Student: A phenylalanine on a loop sits amid the binding site of this target, the OCT domain of the GTPase Obg from Bacillus subtilis.

The target sequence is: TMENEEVPFNITRDPDGVFVLSGDSLERLFKMTDFSRDESVKRFARQMRGMGVDEALRERGAKDGDIIRLLEFEFEFID

The starting minibinder, 88 residues long, is: MSKKEKIAYIKKSLKELRKIGEKAAKDPDAKARKKTAREIANESAKLHLELDALEDDSKEVKELKKGLRELFNKHMKEPPFGPPTDDD

Computed backbone of the complex, before any changes:
């Protein structure tokens, strides 16, 4: 019964073709991730996938090697 | 710690992280290079977030953020986007 207008994440393209990913939930997960640990990075990846980020990126045309930006940090998309 | 002191600390930290990265790049042990790169990337992200919290758009802080982003991107090569990986 909730009209909670939660927006889990948003994807836009900048002029250079980078997929810009935003959203409070995603940004919080990034901030909580310990990138020095493989397990933490894999957990972050699973969380992103579970939220539908990978699927949304593919629907928007993301291909292997494209760049994803979150909180001004850049990652390579692997398909 | 004052805003000025935090900025000075982060500036010093960025300099140190660059030195660590340059030294690690010469290490023939690929596993050690990867571990150090991960640590540098993690620290770079944390320091950038600390600067974000200051809500300061001075040129000095923008340049520091740029340096930290470049360091993170250089050392964070394993993407969290895509299918699960088989990393060792």
């Amino acid at each position: 019964t909730m009209e909670n207008e939660e927006v889990p994440f948003n994807i836009t393209r900048d002029p250079d073709g980078v997929f810009v990913l935003s959203g409070d939930s995603l940004e919080r997960l990034f901030k909580m991730t310990d990138f020095s640990r493989d397990e933490s990075v894999k957990r972050f990846a699973r969380q992103m996938r579970g939220m539908g980020v990978d699927e949304a990126l593919r629907e928007r045309g993301a291909k292997d090697g494209d760049i994803i930006r979150l909180l001004e940090f850049e990652f390579e998309f692997i398909d | 710690m004052s805003k000025k002191e935090k900025i000075a600390y982060i500036k010093k930290s960025l300099k140190e992280l660059r030195k660590i990265g340059e030294k690690a790049a010469k290490d023939p042990d690929a596993k050690a290079r990867k571990k150090t790169a991960r640590e540098i990337a993690n620290e770079s992200a944390k320091l950038h977030l600390e600067l974000d919290a200051l809500e300061d758009d001075s040129k000095e802080v923008k340049e520091l953020k740029k340096g930290l982003r470049e360091l993170f991107n250089k050392h964070m090569k394993e993407p969290p986007f895509g299918p699960p990986t088989d990393d060792d």

How does the binder meet that ring?

Tutor: The ring is target Phe35, surrounded by binder Arg38 and Asn42 from helix 2 and Phe72 and Met76 from helix 3. Further along, binder Phe81 lies among hydrophobic target side chains, followed by a loop. All structures and outcomes here are computed predictions, not measurements.

Student: The first step puts glutamine in place of Glu39 and isoleucine in place of His48. In helix 2, Glu39 grazes target Ser36 and His48 rests on target Phe73. Would this bind better or worse?

Tutor: Worse, by prediction, so the starting design remains the running best. No reliable pose emerges, leaving no contacts to explain why.

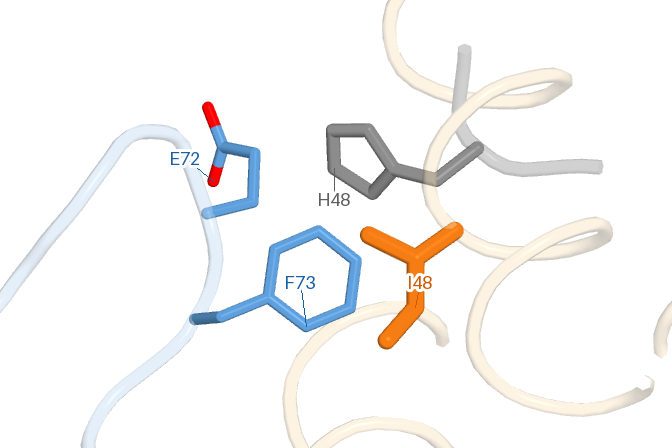
Isoleucine in place of His48 near target Glu72 and Phe73, with the old side chain gray, the new one orange and target residues blue. The close-ups each come from a single predicted structure, whose polar contacts are dashed; the description keeps to bonds found in a majority of the models.

Student: Give me a call on phenylalanine in place of His48, against target Phe73, with alanine in place of Asn73, which hydrogen-bonds from helix 3 to target Glu74's backbone.

Tutor: Indifferent; predicted binding is flat, and neither is kept. Phe48 contacts target Glu72 and Phe73, while Ala73 loses the hydrogen bond. A gain and a loss may cancel.

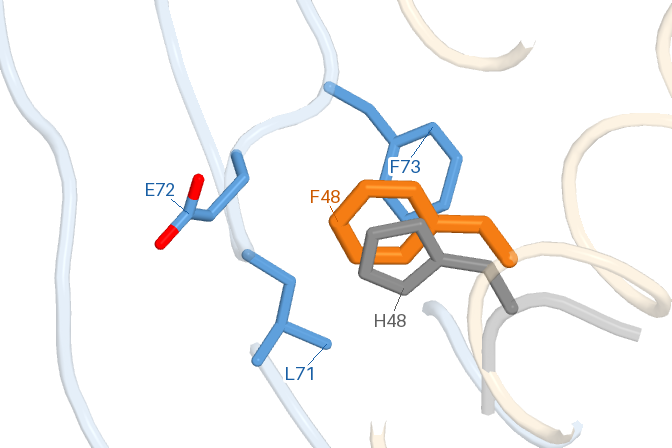
Phenylalanine in place of His48, with target Leu71, Glu72 and Phe73.

Student: Binder Leu49 touches target Lys31, and Pro79 touches target Phe75, Glu76 and Ile78. Does aspartate in place of Leu49, with methionine in place of Pro79, hurt or help?

Tutor: It hurts predicted binding. Asp49 forms a salt bridge with Lys31, but Met79 retains only Phe75, and binder Pro80 and Phe81 shed contacts too. Lost packing may outweigh the new charge pair.

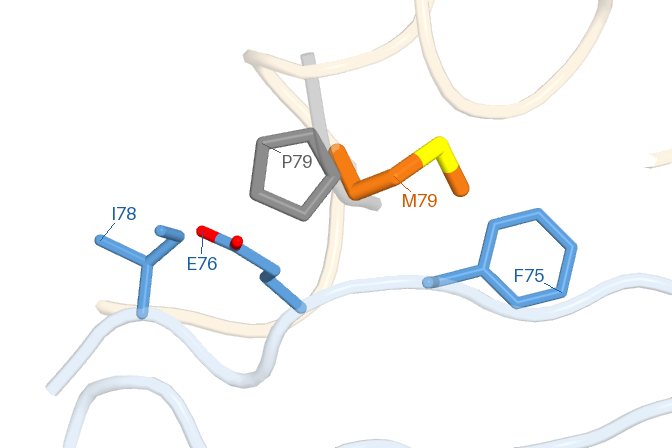
Methionine in place of Pro79, with target Phe75, Glu76 and Ile78.

Student: What is your verdict on histidine in place of Glu78, a helix 3 residue with no lasting target contact?

Tutor: Neutral; modelled binding is flat, so glutamate stays. His78 only brushes target Val41, probably too lightly to matter.

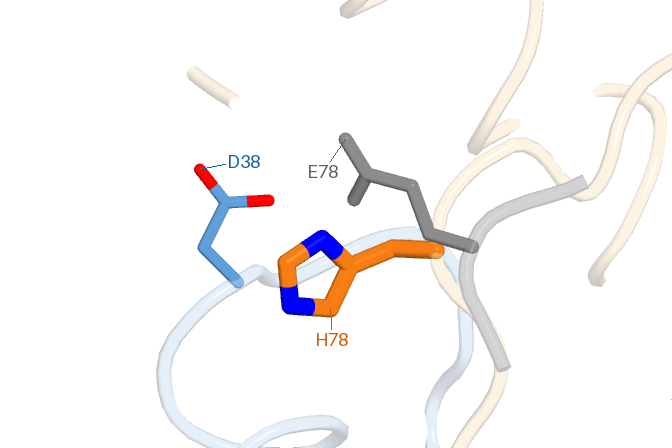
Histidine in place of Glu78, with target Asp38.

Student: Would glutamate in place of Leu49, against target Lys31, loosen the binder's hold?

Tutor: Yes, the predicted hold loosens greatly, with no dependable pose. Leucine's nonpolar bulk may suit this spot better than a charge, even one opposite to the lysine's.

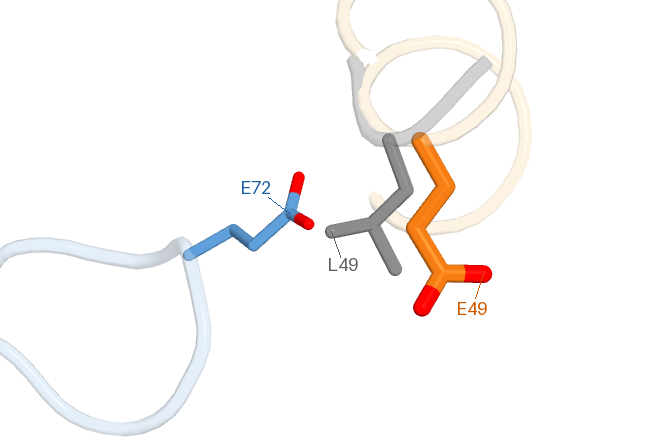
Glutamate in place of Leu49, with target Glu72 and the old binder laid onto the new pose.

Student: Near the end of helix 3, Pro80 lies against target Phe44, Ala45 and Phe75. Would isoleucine in its place bind better or worse?

Tutor: Better, as predicted, making a new running best. Ile80 keeps those partners, and binder Phe81 gains target Leu57. The larger, branched side chain probably fills this hydrophobic patch more fully, and removing proline may also relax the helix.

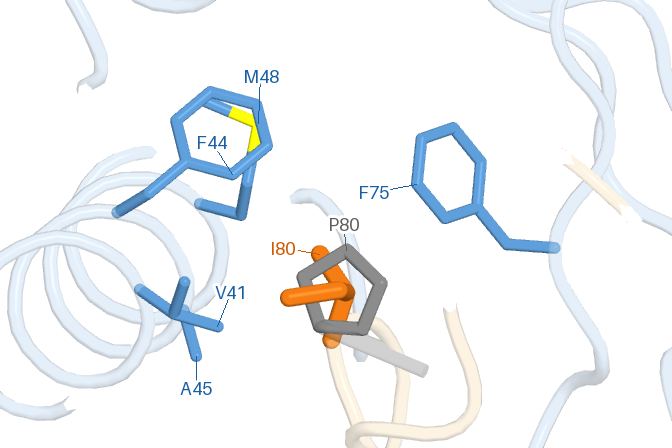
Isoleucine in place of Pro80, with target Phe44, Ala45, Met48 and Phe75.

Student: Keep or cut lysine in place of Arg69 with leucine in place of Pro84? Arg69, in helix 3, forms a salt bridge with target Glu72; Pro84, in the loop, touches target Arg49.

Tutor: Cut; computed binding worsens. Lys69 touches Glu72 without the bridge, and Leu84 still meets Arg49. The lost bridge may contribute, though neither mutation is isolated.

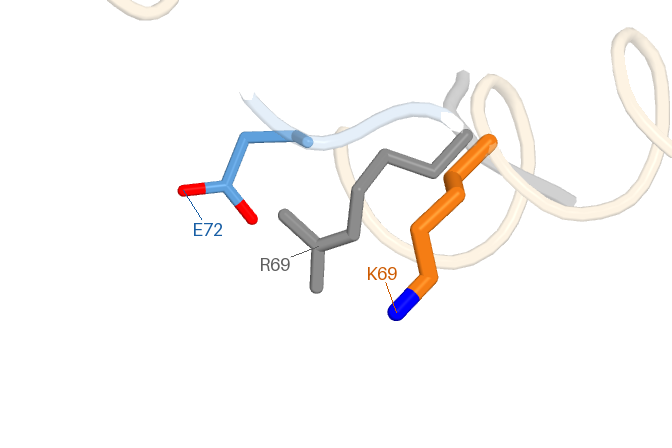
Lysine in place of binder Arg69, with target Glu72.

Student: Suppose lysine in place of Arg69 comes with glycine in place of Asn73, changing the partners of target Glu72 and Glu74. Does that hurt or help?

Tutor: Neither, in the prediction, so both are dropped. Gly73 loses the backbone hydrogen bond, while Lys69 bridges to Glu74 but nears the target's own positive Arg69. These effects may balance.

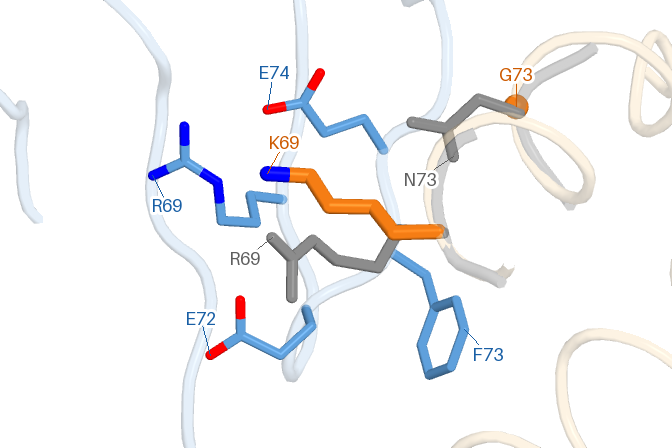
Lysine in place of Arg69 and glycine in place of Asn73, with target Arg69, Glu72, Phe73 and Glu74.

Student: Your verdict on leucine in place of His48, again with lysine in place of Arg69? His48 now touches target Glu72 and Phe73, and Arg69 bridges to Glu72.

Tutor: Unfavourable; predicted binding goes down. Those contacts survive, so they don't explain it. The cost may lie elsewhere: binder Ala45 and Phe72 leave target Phe30, and Asn42 loses its hydrogen bond to target Asp34.

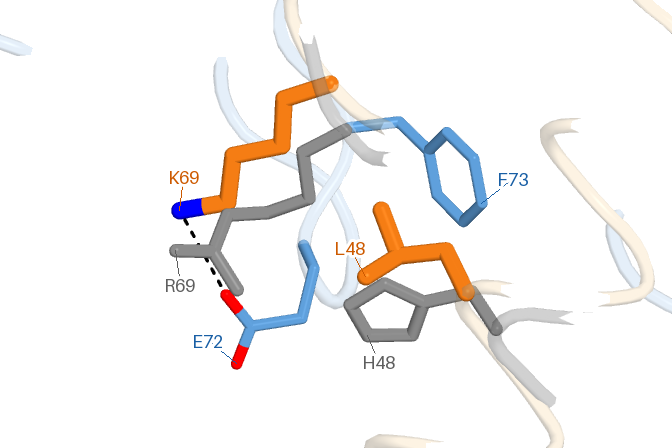
Leucine in place of His48 and lysine in place of Arg69, with target Glu72 and Phe73.

Student: Would arginine in place of Leu49, still resting on target Lys31, loosen the hold?

Tutor: Yes, the modelled hold loosens. The arginine still touches Lys31, but binder Ala45 leaves target Phe30 and the bridge to target Glu72 breaks. Since either charge fares poorly here, a nonpolar side chain seems preferred.

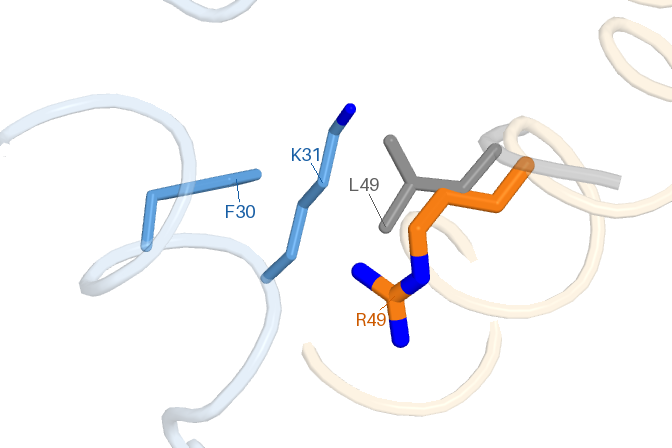
Arginine in place of Leu49, with target Phe30 and Lys31.

Student: In helix 3, Lys77 has no steady partner and Pro79 touches target Ile78. With serine in place of Lys77 and leucine in place of Pro79, is binding better or worse?

Tutor: Better, by prediction, and both join the running best. Ser77 hydrogen-bonds to target Glu76's backbone, while Leu79 meets target Ala45 and bonds through its backbone to target Arg49. The pose shifts, taking binder Asn42 away from target Asp34. The new hydrogen bonds may favor this seating, but neither mutation can take sole credit.

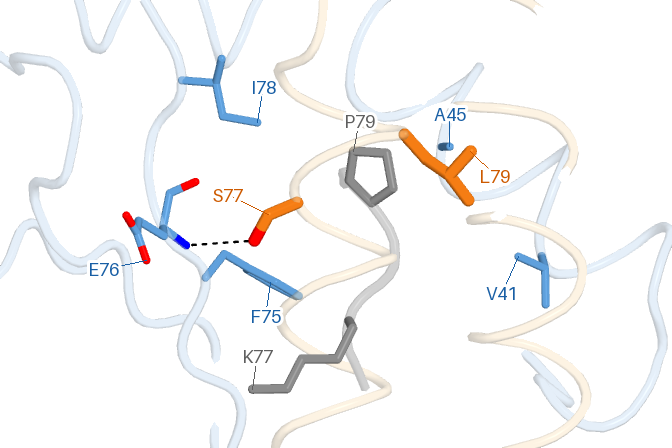
Leucine in place of Pro79 and serine in place of Lys77, with target Ala45, Glu76 and Ile78.

Student: Give me a call on phenylalanine in place of Met76 and valine in place of Ser77. Met76 now lies against target Phe44 and Phe75, and Ser77 holds target Glu76's backbone.

Tutor: Cut; predicted binding worsens. The pose moves again, with Phe76 reaching target Phe35, Val41 and Phe75, and Val77 finding no steady partner. Losing serine's hydroxyl is one plausible cause, the rigid ring another.

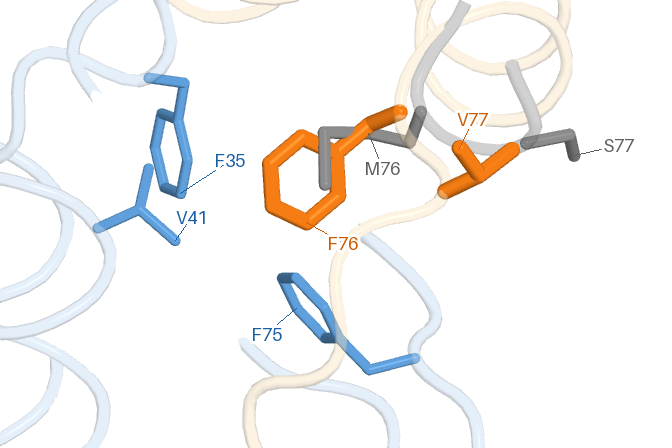
Phenylalanine in place of Met76 and valine in place of Ser77, with target Phe35, Val41 and Phe75 and the old binder laid onto the new pose.

Student: Binder Phe81 nestles among target Val53, Asp54, Leu57, Ile68, Phe77 and Ile78, while Pro83 grazes target Arg49. Does tryptophan in place of each hurt or help?

Tutor: It hurts predicted binding badly. The binder shifts, and Trp81 trades Asp54, Leu57 and Ile78 for target Leu21, Met48 and Phe75. Trp83's backbone bonds to Arg49. The pocket may accept a larger ring only by displacing the binder, though either tryptophan could be responsible.

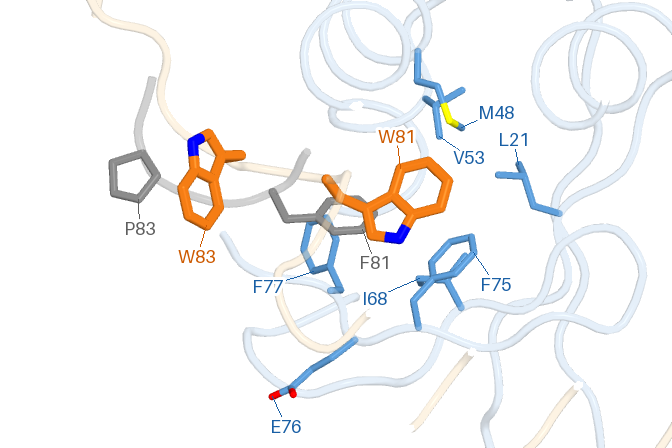
Tryptophans in place of Phe81 and Pro83, with target Leu21, Met48, Val53, Ile68, Phe75 and Phe77.

Student: What verdict for glutamine in place of Asn42 and asparagine in place of Pro84? Asn42 bonds to the backbones of target Phe35 and Ser36, and Pro84 skims target Arg49.

Tutor: Neutral; computed binding is flat, and neither stays. Gln42 keeps the Ser36 bond but loses the Phe35 one, while Asn84 bonds to Arg49. It may be an even exchange.

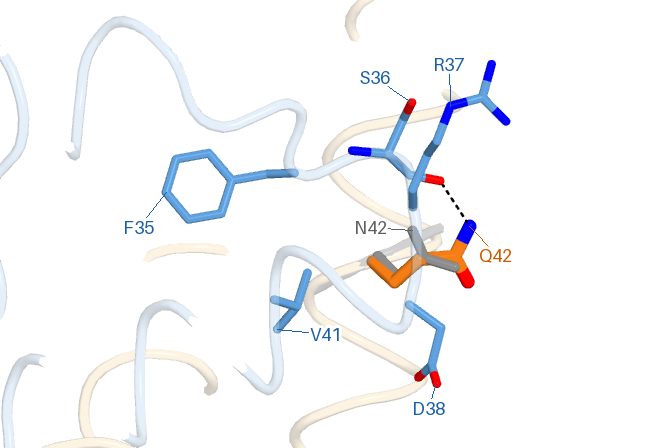
Glutamine in place of Asn42, with target Phe35, Ser36, Arg37 and Asp38.

Student: Would glycine in place of Asn73 and leucine in place of Pro84 loosen the hold? Asn73 still bonds to target Glu74's backbone, and Pro84 hardly reaches target Arg49.

Tutor: No, the predicted hold tightens, and both enter the running best. Gly73 just brushes target Glu74 and Phe75, while Leu84 lies against Arg49, perhaps covering the arginine's nonpolar stem. Each mutation appeared earlier without benefit, alongside Lys69 and before the pose shifted, so context probably matters.

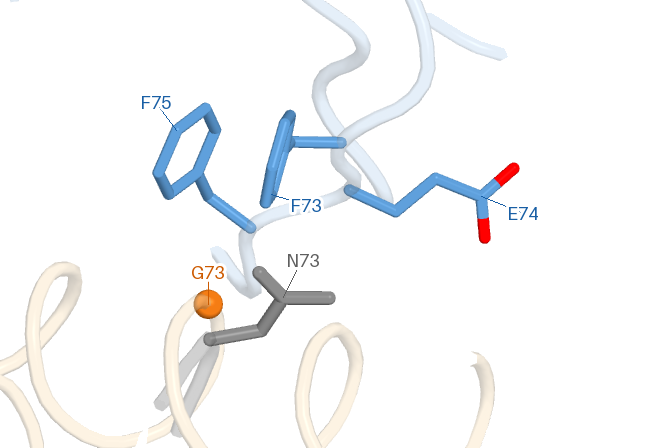
Glycine in place of Asn73, with target Phe73, Glu74 and Phe75.

Student: Is binding better or worse with tyrosine in place of Glu78, which grazes target Ile78, and glutamine in place of Leu84, against target Arg49?

Tutor: Neither; it is predicted to be about the same, so the running best stands. Tyr78 settles on Ile78 and Gln84 on Arg49, suggesting that this contact need not come from leucine.

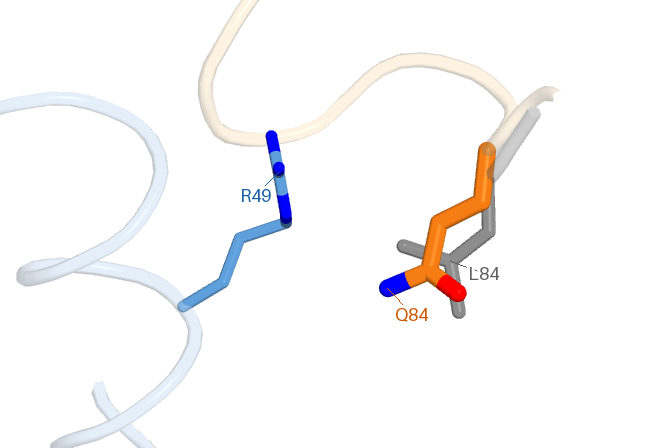
Glutamine in place of Leu84, with target Arg49.

Student: Keep or cut leucine in place of Met76, which now touches target Phe35, Val41 and Phe75?

Tutor: Cut; modelled binding worsens. Leu76 reaches only target Phe44, and binder Arg38 loses its salt bridge with target Asp38. Methionine's long, flexible chain probably fits here in a way branched leucine cannot.

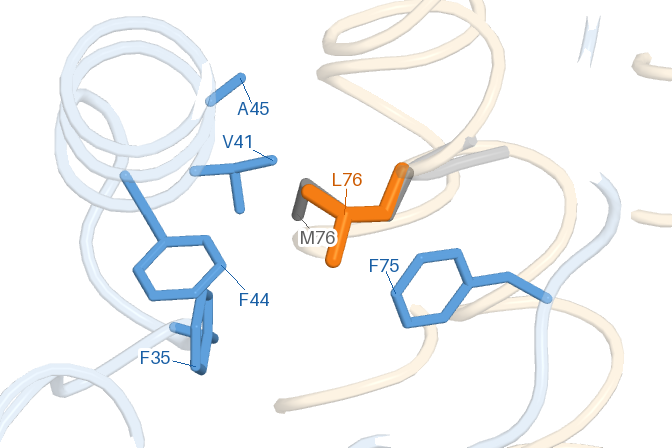
Leucine in place of Met76, with target Phe35, Val41, Phe44 and Phe75.

Student: Does leucine in place of His48, with arginine in place of Lys65 in helix 3, hurt or help? Neither old residue steadily touches the target in this pose.

Tutor: Neither, by prediction, and they aren't kept. The new side chains also lack steady contacts, which likely explains it, although binder Arg69 regains its bridge to target Glu72.

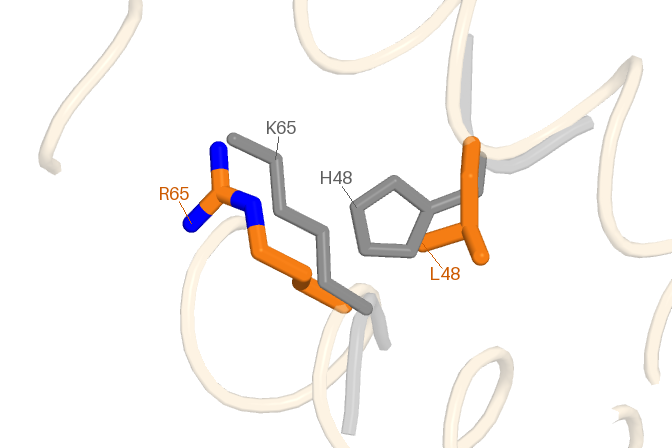
Leucine in place of His48 and arginine in place of Lys65, with no target residue close enough to draw.

Student: Which design comes out best overall?

Tutor: The one carrying Gly73, Ser77, Leu79, Ile80 and Leu84. It is predicted to bind far better than the start, with a confidently modelled interface.

Its sequence is: MSKKEKIAYIKKSLKELRKIGEKAAKDPDAKARKKTAREIANESAKLHLELDALEDDSKEVKELKKGLRELFGKHMSELIFGPLTDDD

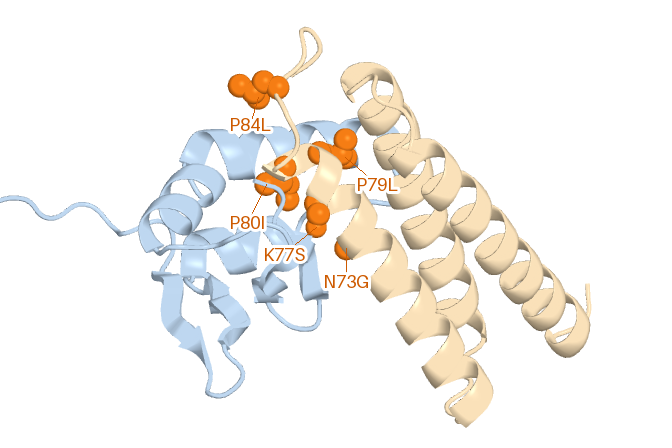
The final complex, with the target pale blue, the binder pale orange and side chains that differ from the start as orange spheres.

Student: So what does this target want from a binder?

Tutor: The predictions favor a fitted hydrophobic face on helix 3. That means aromatic Phe72 against target Phe30, Phe35 and Phe73, flexible Met76 against target Phe35, Val41 and Phe75, branched Ile80 against target Ala45 and Met48, and Phe81 in the pocket around target Leu57, Ile68 and Phe77. Single mutations support the choices at 76 and 80.

Around that face, they favor polar anchors: Arg38 pairing with target Asp38 and Glu39, and Asn42 and Ser77 bonding to the target's backbone. Target Arg49 takes hydrogen bonds from the binder's backbone at 79, 80 and 82, with Leu84 alongside. Ser77 with Leu79, and Gly73 with Leu84, are supported only as pairs.

The predictions argue against leucine at binder position 76, phenylalanine there together with valine at 77, tryptophans at both 81 and 83, and, at least in the earlier pose, a charge in place of Leu49.